Binder recognition of a plant NADH:flavin oxidoreductase domain

The target was the NADH:flavin oxidoreductase/NADH oxidase N-terminal domain-containing protein from Viridiplantae.

Target sequence: MHAHLHCAGTVTQPQAELYYTQRTSEGGLLITEATCTQVEGHGYPNVPGIYTPEQIEAWKPVTQAVHERGGIFFCQLWHVGRASHSEYQPGGAPPQSSSAIAISEGQVFTPQGKAESYPVPRSLEVSEIPGIVKKYATAARNSLEAGFHGVEIHAANGYLIDQFLKSSVNKRTDQYGGSITNRCRFALEVVAAVADAVGPELTGIRLSPFSSFLEATDPESLDLNLQLVDKLSEMGIVYVHAVEARIAGASDLEGPVFGTLEPLRKAFKGTFMAAGGYKRDNGIKAIEDGHADLIAYGRDFISNPDLPLRFALDAPLTQYNRDTFYTPDQVVGYTDYPSLQDGVAPKELQNALS

Starting minibinder: MRRRRARIDLYVEDGRLFVLPVDADTGEPLLGDPFIVALLDPRREPGITERAARFYGRVAAAQLRRRRPDITEVTIEYLRDRRRRRRR

Predicted structure:
């Protein structure tokens, strides 16, 4: 989930406890909003981190409250890479990336909310990469200290790891660029270090093989992701969380384009989670047909805090308001959506609960 | 410290996944450990794939090892026969 929930600066706030507990079901898997592994990993205002003692302590009441309700809670570890601005960087440095290639379209918002073009990032030196890998591993250990059950490595949507995977961004000529093997190297080093730190059984990864978000594209993406997933299977990580392909203009469908993840599903030996445009019935069918083991929901989970219960009852969903997805308001569009038991649900839904 | 072996039994009953830590030698439940119950779609039997159930089993096993240093081995068993359960 890519939202700036209840955070002041880089420290999660007490309102996050209500947000996550509203969405906790017994045995339900919750994954946090993207949470930064280091100060250089920020590119949006008011995004939490998990790299300082203050941040770790602030998460503990949230994780405790989720645990008390029987939820399973994973921390999503994140570094935005080039999707940043010098005002987020120590000393005003350029953002970090695989290569010095800026995002050409769209804007980044500075910490003060000013919209600016994306800067040209700095290509990370080979000698710097072990330090970044270590910071992912430390953030993973910090997540367990903060009370999370496990971690999910954000390797998707044009952010740092995806900037190494996708050939439109990675133009390196060293051991981290060029071939599929080399472009996978950073991701696999991060996964290995995190799995060593917290155990592979508590390590998941999010991938977006066929996304063009933030101009991260790769004509070899299927072959690259097959090699990546084979290695992830050998490492024994607990899940792959893959974003479905969406073909704009080709089908006019808002739902997932079935079949594009099938080779990856077949190659991965662990739990396979699919996301992207799922509704209740096609999510159930995807599981029944063996397309995925778990289905992840984002937008509908924002507007329906009791989404698992609503699915169990085949109950109507509350429509989400896109205008509030990223508002700085600590309540509107976050904690003010009703549950079925709040008494504001439609009459038909309340009758189903009785 | 007496070394123990544990097993995580995974089974579906009445539309819920049960994740039950037991002593591997005696079959007795390990009292005091979390008992995880997942809510499944009651219209679908079993309502969950084996790999999804094993995700929960792996998390439970890791939590058990962290809480019980006397436990040196944890196995995970998925009980496919939904009409059969262990008796207490």
């Amino acid at each position: 989930m890519h939202a700036h929930l209840h955070c002041a600066g880089t420290v999660t706030q007490p309102q996050a406890e209500l947000y996550y507990t509203q969405r906790t079901s017994e045995g339900g898997l919750l994954i946090t909003e993207a949470t930064c592994t280091q100060v250089e990993g920020h590119g949006y205002p008011n995004v939490p981190g998990i790299y300082t003692p203050e941040q770790i302590e602030a998460w503990k009441p949230v994780t405790q409250a989720v645990h008390e309700r029987g939820g399973i809670f994973f921390c999503q570890l994140w570094h935005v890479g080039r999707a940043s601005h010098s005002e987020y960087q120590p000393g005003g440095a350029p953002p970090q990336s695989s290569s010095a290639i800026a995002i050409s379209e769209g804007q980044v918002f500075t910490p003060q909310g000013k919209a600016e073009s994306y800067p040209v990032p700095r290509s990370l030196e080979v000698s710097e990469i072990p330090g970044i890998v270590k910071k992912y591993a430390t953030a993973a250990r910090n997540s367990l200290e903060a009370g999370f059950h496990g971690v999910e490595i954000h390797a998707a949507n044009g952010y740092l790891i995806d900037q190494f995977l996708k050939s439109s961004v990675n133009k390196r000529t060293d051991q981290y660029g060029g071939s599929i093997t080399n472009r996978c190297r950073f991701a696999l080093e991060v996964v290995a270090a995190v799995a060593d730190a917290v155990g592979p059984e508590l390590t998941g990864i999010r991938l977006s093989p066929f996304s063009s978000f933030l101009e991260a594209t790769d004509p070899e993406s299927l072959d690259l992701n097959l090699q990546l997933v084979d290695k992830l299977s050998e490492m024994g990580i607990v899940y792959v969380h893959a974003v479905e392909a969406r073909i704009a203009g080709a089908s006019d469908l808002e739902g997932p384009v079935f079949g594009t993840l099938e080779p990856l599903r077949k190659a991965f030996k662990g739990t396979f989670m699919a996301a992207g445009g799922y509704k209740r019935d096609n999510g159930i069918k995807a599981i029944e047909d063996g397309h995925a083991d778990l289905i992840a929901y984002g937008r509908d989970f924002i507007s329906n805090p009791d989404l698992p219960l609503r699915f169990a009852l085949d109950a109507p969903l509350t429509q989400y308001n896109r205008d509030t997805f990223y508002t700085p308001d600590q309540v509107v569009g976050y904690t003010d959506y009703p549950s079925l038991q709040d008494g504001v649900a439609p009459k038909e839904l309340q009758n189903a609960l009785s | 410290m007496r070394r123990r072996r544990a097993r995580i039994d995974l089974y579906v009953e009445d539309g819920r996944l049960f994740v039950l830590p037991v002593d591997a030698d005696t079959g007795e439940p390990l009292l005091g450990d979390p008992f995880i119950v997942a809510l499944l779609d009651p219209r679908r039997e079993p309502g969950i794939t084996e790999r999804a159930a094993r995700f929960y089993g792996r998390v439970a096993a890791a939590q058990l090892r962290r809480r019980r240093p006397d436990i040196t081995e944890v196995t995970i068993e998925y009980l496919r026969d939904r009409r059969r359960r262990r008796r207490r």

All structures and effects described here are predictions from a structural model, unverified by measurement.

Trial 1. Changing T to W at position 49 and R to M at position 66 shifted predicted binding unfavorably. The binder's loop residue T49 had hydrogen-bonded to target D293, whereas W49 found no lasting partner. In the helix, M66 settled against target L144, which R66 had only grazed. Binder R51 gained a salt bridge to D293, but R44 lost its bridge to target E288. The polar losses may have outweighed the gains, and the starting sequence remained the working design.

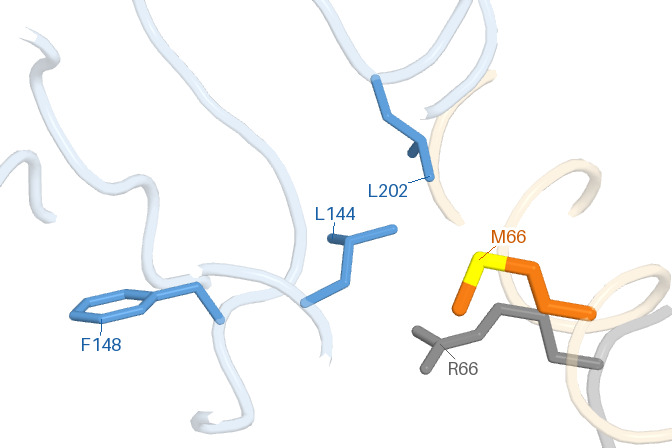
R to M at position 66, with the old side chain gray, the new one orange, and target L144, F148 and L202 blue. Dashes in these pictures mark polar contacts in a single prediction; only those that persist from model to model count as bonds in the text.

Trial 2. In silico, changing V to T at position 37, A to D at 62 and Q to R at 63 sharply lowered predicted affinity. No reliable bound arrangement emerged. Binder V37 had skimmed target E26 and G27, A62 had rested against E201 and L202, and Q63 against H149. An aspartate beside E201 could invite charge repulsion, although its effect was not isolated.

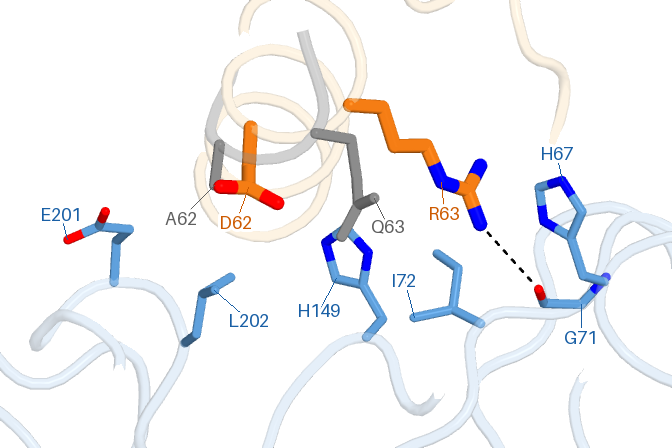
A to D at position 62 and Q to R at 63, with target H67, H149, E201 and L202 among the residues shown.

Trial 3. With R to N at position 58 and Q to Y at 63, the modelled binder appeared to underperform the working design. Its helical R58 had lain along target E201 and V238 and hydrogen-bonded to the backbone of G236. The shorter N58 reached only E201, while Y63 exchanged target H149 for H67. Lost reach at 58 was a plausible cost, and neither change was kept.

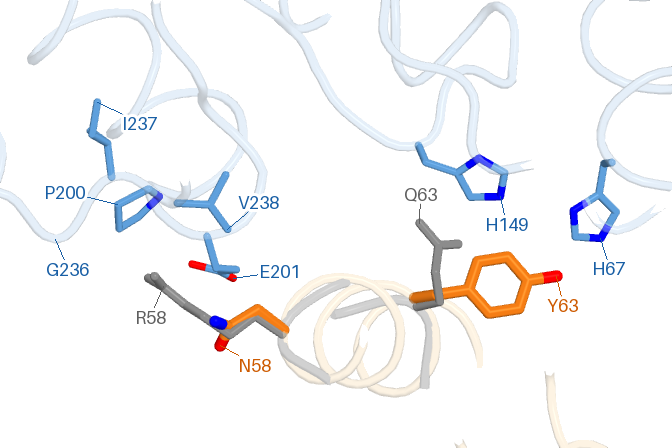
R to N at position 58 and Q to Y at 63, near target H67, H149, E201, G236 and V238.

Trial 4. Modelling R to T at position 51, F to M at 55 and R to Y at 65 predicted much poorer binding. The binder's F55 had filled a largely hydrophobic patch of target L29, F74, V238, Y239 and T271. M55 gained L294 but gave up L29 and F74, perhaps for want of a broad ring. T51 lacked the hydrogen bonds R51 had made to the target backbone at F268 and G270. Position 65 had no stable contact in either form.

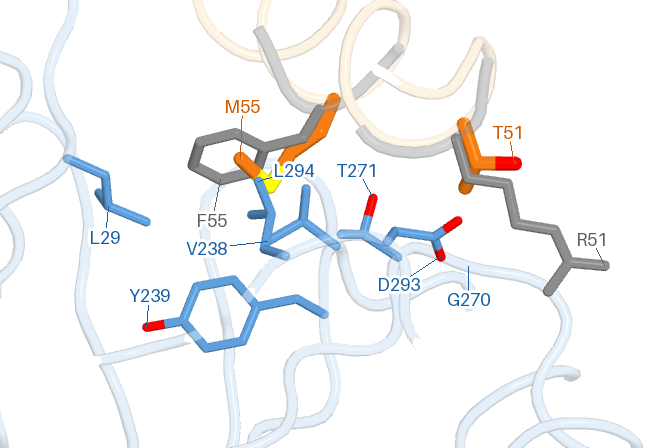
F to M at position 55 and R to T at 51, beside target L29, V238, Y239, G270 and T271.

Trial 5. Placed in the working design, P to M at position 42 and A to L at 62 shifted predicted binding strongly for the worse. The model could not position the binder with confidence. Binder P42 had made no persistent contact, though proline may have steadied its loop. Leucine may also have been too bulky where A62 met target E201 and L202.

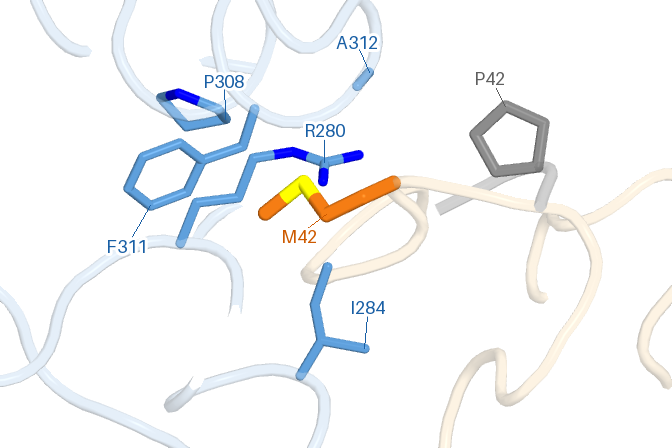
P to M at position 42, overlaid on the earlier design's pose, near target R280, I284, P308, F311 and A312.

Trial 6. Changing V to F at position 37, D to A at 41 and A to N at 62 was computed to reduce affinity greatly. On the binder's strand, F37 brushed target E26 and G27 much as valine had. A41 lost the aspartate's slight contact with target R280, and N62 kept L202 but lost E201. Acidic, hydrophobic and neutral polar replacements for A62 had now all accompanied large setbacks, hinting that small size mattered there.

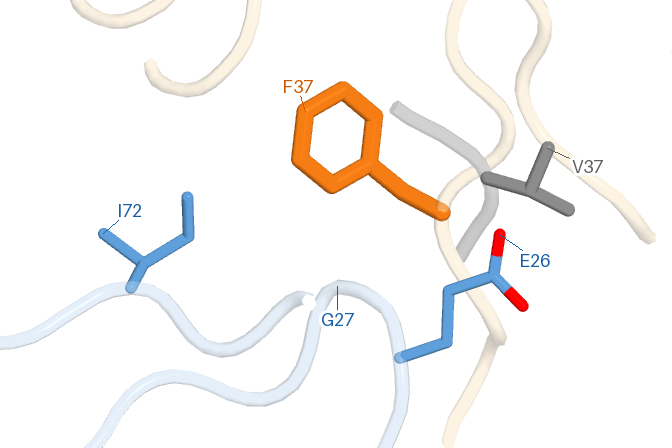
V to F at position 37, beside target E26, G27 and I72.

Trial 7. Carrying A to E at position 38, A to V at 52 and F to L at 55, the modelled binder appeared to fall far short of the working design. No dependable complex was obtained. Glutamate at 38 could have been repelled by nearby target E26, and branched valine could have crowded D293 and L294, where binder A52 had sat. Leucine also removed the aromatic surface at 55. These possibilities could not be separated.

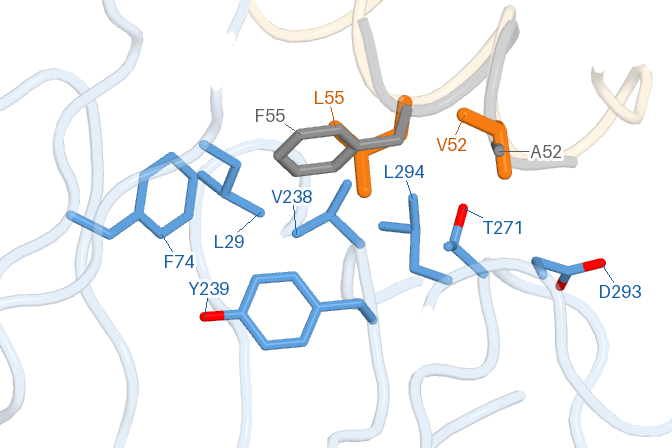
F to L at position 55 and A to V at 52, with target L29, F74, Y239, D293 and L294.

Trial 8. Changing R to Y at position 58 and R to A at 65 was predicted to give weaker binding. Binder Y58 preserved the contacts with target E201 and V238 but lost the hydrogen bond to G236, while position 65 stayed out of contact. As with asparagine earlier, the result pointed to the value of arginine's long, positively charged hydrogen-bond donor beside an acidic residue. The working design was unchanged.

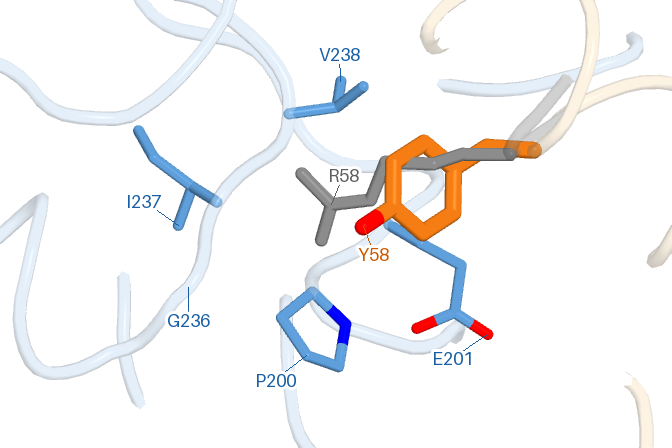
R to Y at position 58, near target P200, E201, G236, I237 and V238.

Trial 9. Introducing L to Y at position 39, D to Y at 41 and A to R at 52 moved predicted binding steeply downward. Neither loop tyrosine engaged the target steadily. Binder R52 touched target L294 but no longer D293, despite their opposite charges. Nearby, binder T49 and R51 lost close contact with D293 and K269 respectively, as if the long side chain had displaced the start of the helix.

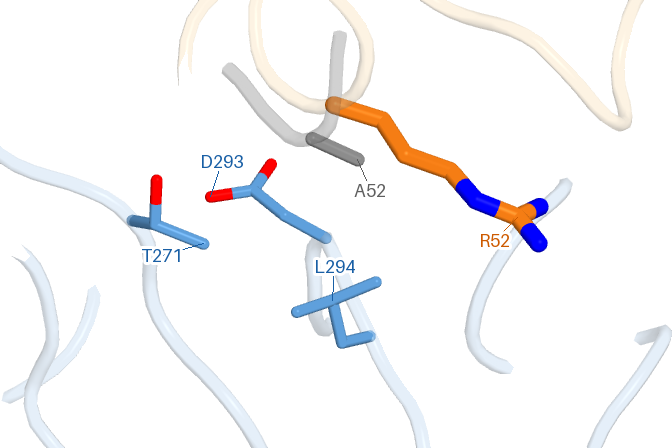
A to R at position 52, beside target T271, D293 and L294.

Trial 10. In silico, F to M at position 35 and Y to W at 56 raised predicted affinity. Binder F35 had lacked a steady partner, whereas the flexible M35 reached target I72. W56 retained the tyrosine's hydrogen bond to the G27 backbone but moved its nonpolar contact from G27 and I72 to L294. The pair thus seemed to cover more hydrophobic surface, and binder L40 also met target I284. This variant became the working design.

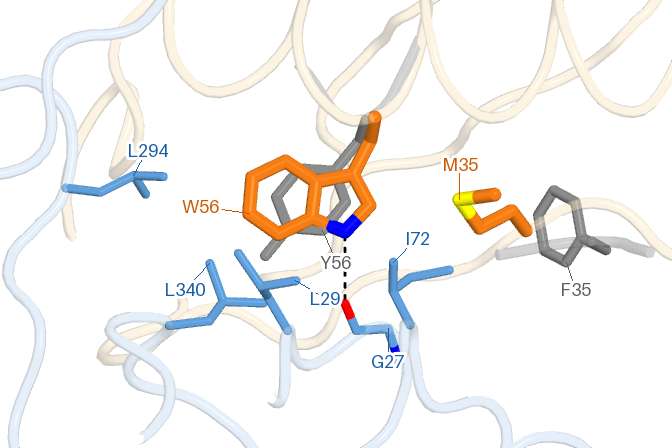
Y to W at position 56 and F to M at 35, with target G27, L29, I72, L294 and L340.

Trial 11. With I to S at position 36 and A to G at 52, the binder was predicted to outbind the working design. Binder I36 had leaned on target E26 and paired backbones with G27; S36 instead hydrogen-bonded through its backbone to E26. G52 only grazed target T271, D293 and L294, and binder D41 gained a salt bridge to R280. Removing bulk may have let the binder seat more comfortably, even though both positions lost packing. Both changes were carried forward.

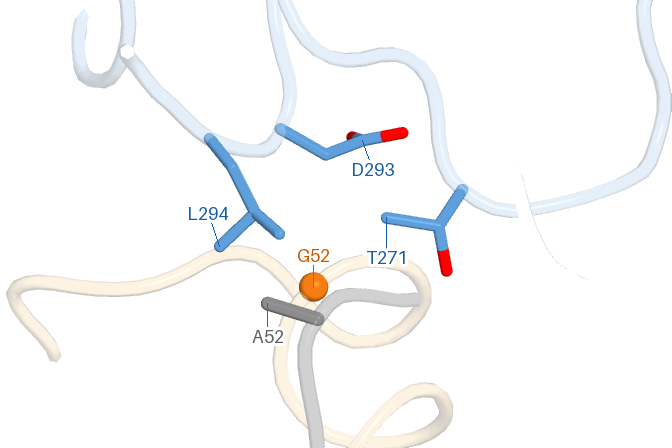
A to G at position 52, near target T271, D293 and L294.

Trial 12. Modelling L to H at position 40, R to Y at 44 and V to M at 59 predicted poorer binding. Binder H40 kept the leucine's contacts with target I284 and F311 and added a backbone hydrogen bond to A312. M59 extended from target I72 and F74 to L202. Y44 touched target E288 but could not replace the arginine's salt bridge, the most evident loss. The changes were discarded.

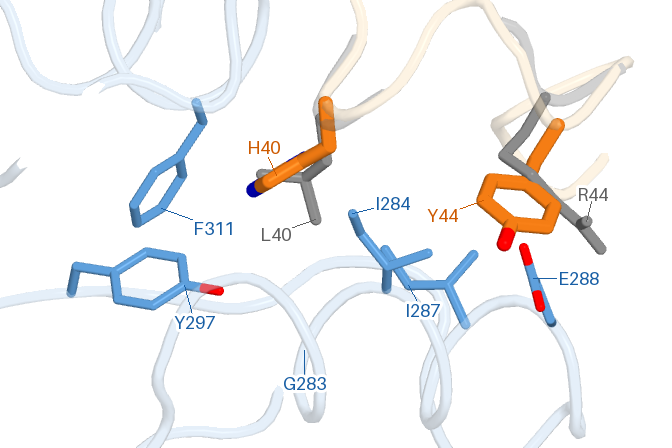
L to H at position 40 and R to Y at 44, near target I284, I287, E288 and F311.

Trial 13. Adding D to R at position 33, A to L at 38 and L to P at 40 shifted predicted binding favorably. Binder L38 reached target L309 and A312, where alanine had merely brushed E26. P40 kept I284 and F311 and made backbone hydrogen bonds to R280 and A312, its ring perhaps fixing a suitable loop shape. R33 came lightly against E26, which the aspartate had not steadily touched. The changes entered the working design together, their separate contributions unknown.

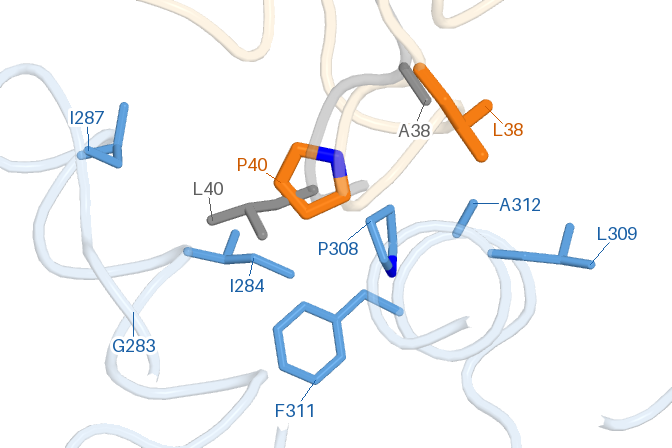
L to P at position 40 and A to L at 38, with target I284, L309, F311 and A312.

Trial 14. Changing R to K at position 16 and G to Y at 52 was computed to lower affinity substantially. Binder K16 lost the arginine's faint contact with target E26. Y52 pressed against target D293 and L294, while binder P40 came away from F311. As with valine and arginine at 52, extra bulk may have disturbed the fit elsewhere, so the previous working design stood.

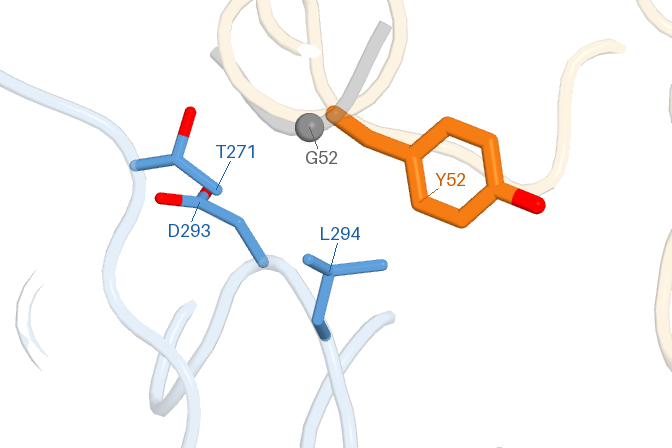
G to Y at position 52, beside target T271, D293 and L294.

Trial 15. With R to Q at position 16, D to E at 41 and F to E at 55, the binder was predicted to be far weaker than the working design. No credible binding mode was found. Binder R16 had been peripheral, and the longer E41 might have altered the salt bridge to target R280. The likelier cost was a charged E55 in the hydrophobic patch around target L29, F74 and V238. None of these changes was retained.

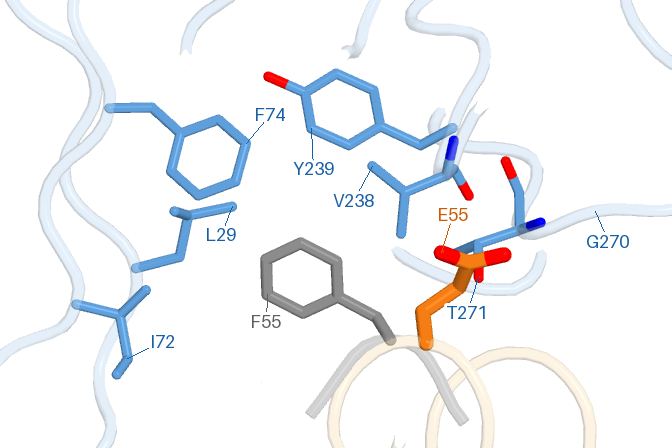
F to E at position 55, overlaid on the earlier design's pose, among target L29, I72, F74, V238 and Y239.

The best design combined the changes of trials 10, 11 and 13. It had a confidently modelled interface and was predicted to bind far better than the start.

Final minibinder: MRRRRARIDLYVEDGRLFVLPVDADTGEPLLGRPMSVLLPDPRREPGITERGARFWGRVAAAQLRRRRPDITEVTIEYLRDRRRRRRR

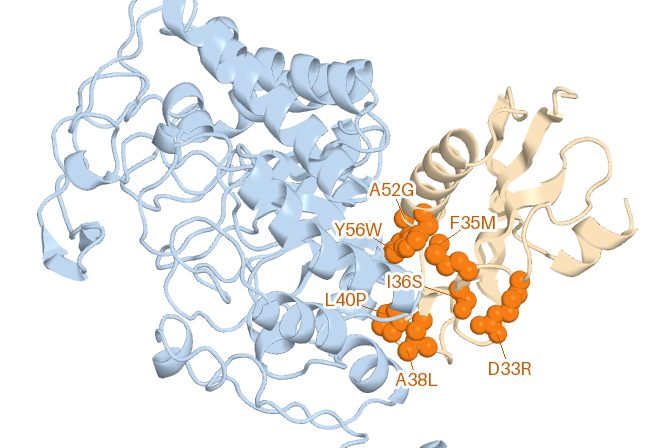
The final complex, with the target pale blue, the binder pale orange, and side chains differing from the start as orange spheres.

The predictions favored a hydrophobic center, with binder F55 against target L29, F74, V238 and Y239, flanked by W56 at L294, M35 at I72 and V59 at I72 and F74. They also favored nonpolar L38 and P40 against the target's I284, L309, F311 and A312. Around these patches, the preferred binder had R51 and R58 reaching the target backbone, S36 and T49 hydrogen-bonding to E26 and D293, and R44 and D41 forming salt bridges with E288 and R280.

Small residues were favored at binder positions 52 and 62, glycine and alanine respectively. The changes to avoid were added bulk at either site, loss of the aromatic ring at 55, and replacement of the arginines at 44, 51 and 58. Because every trial combined changes, these preferences remained inferences from the modelled patterns.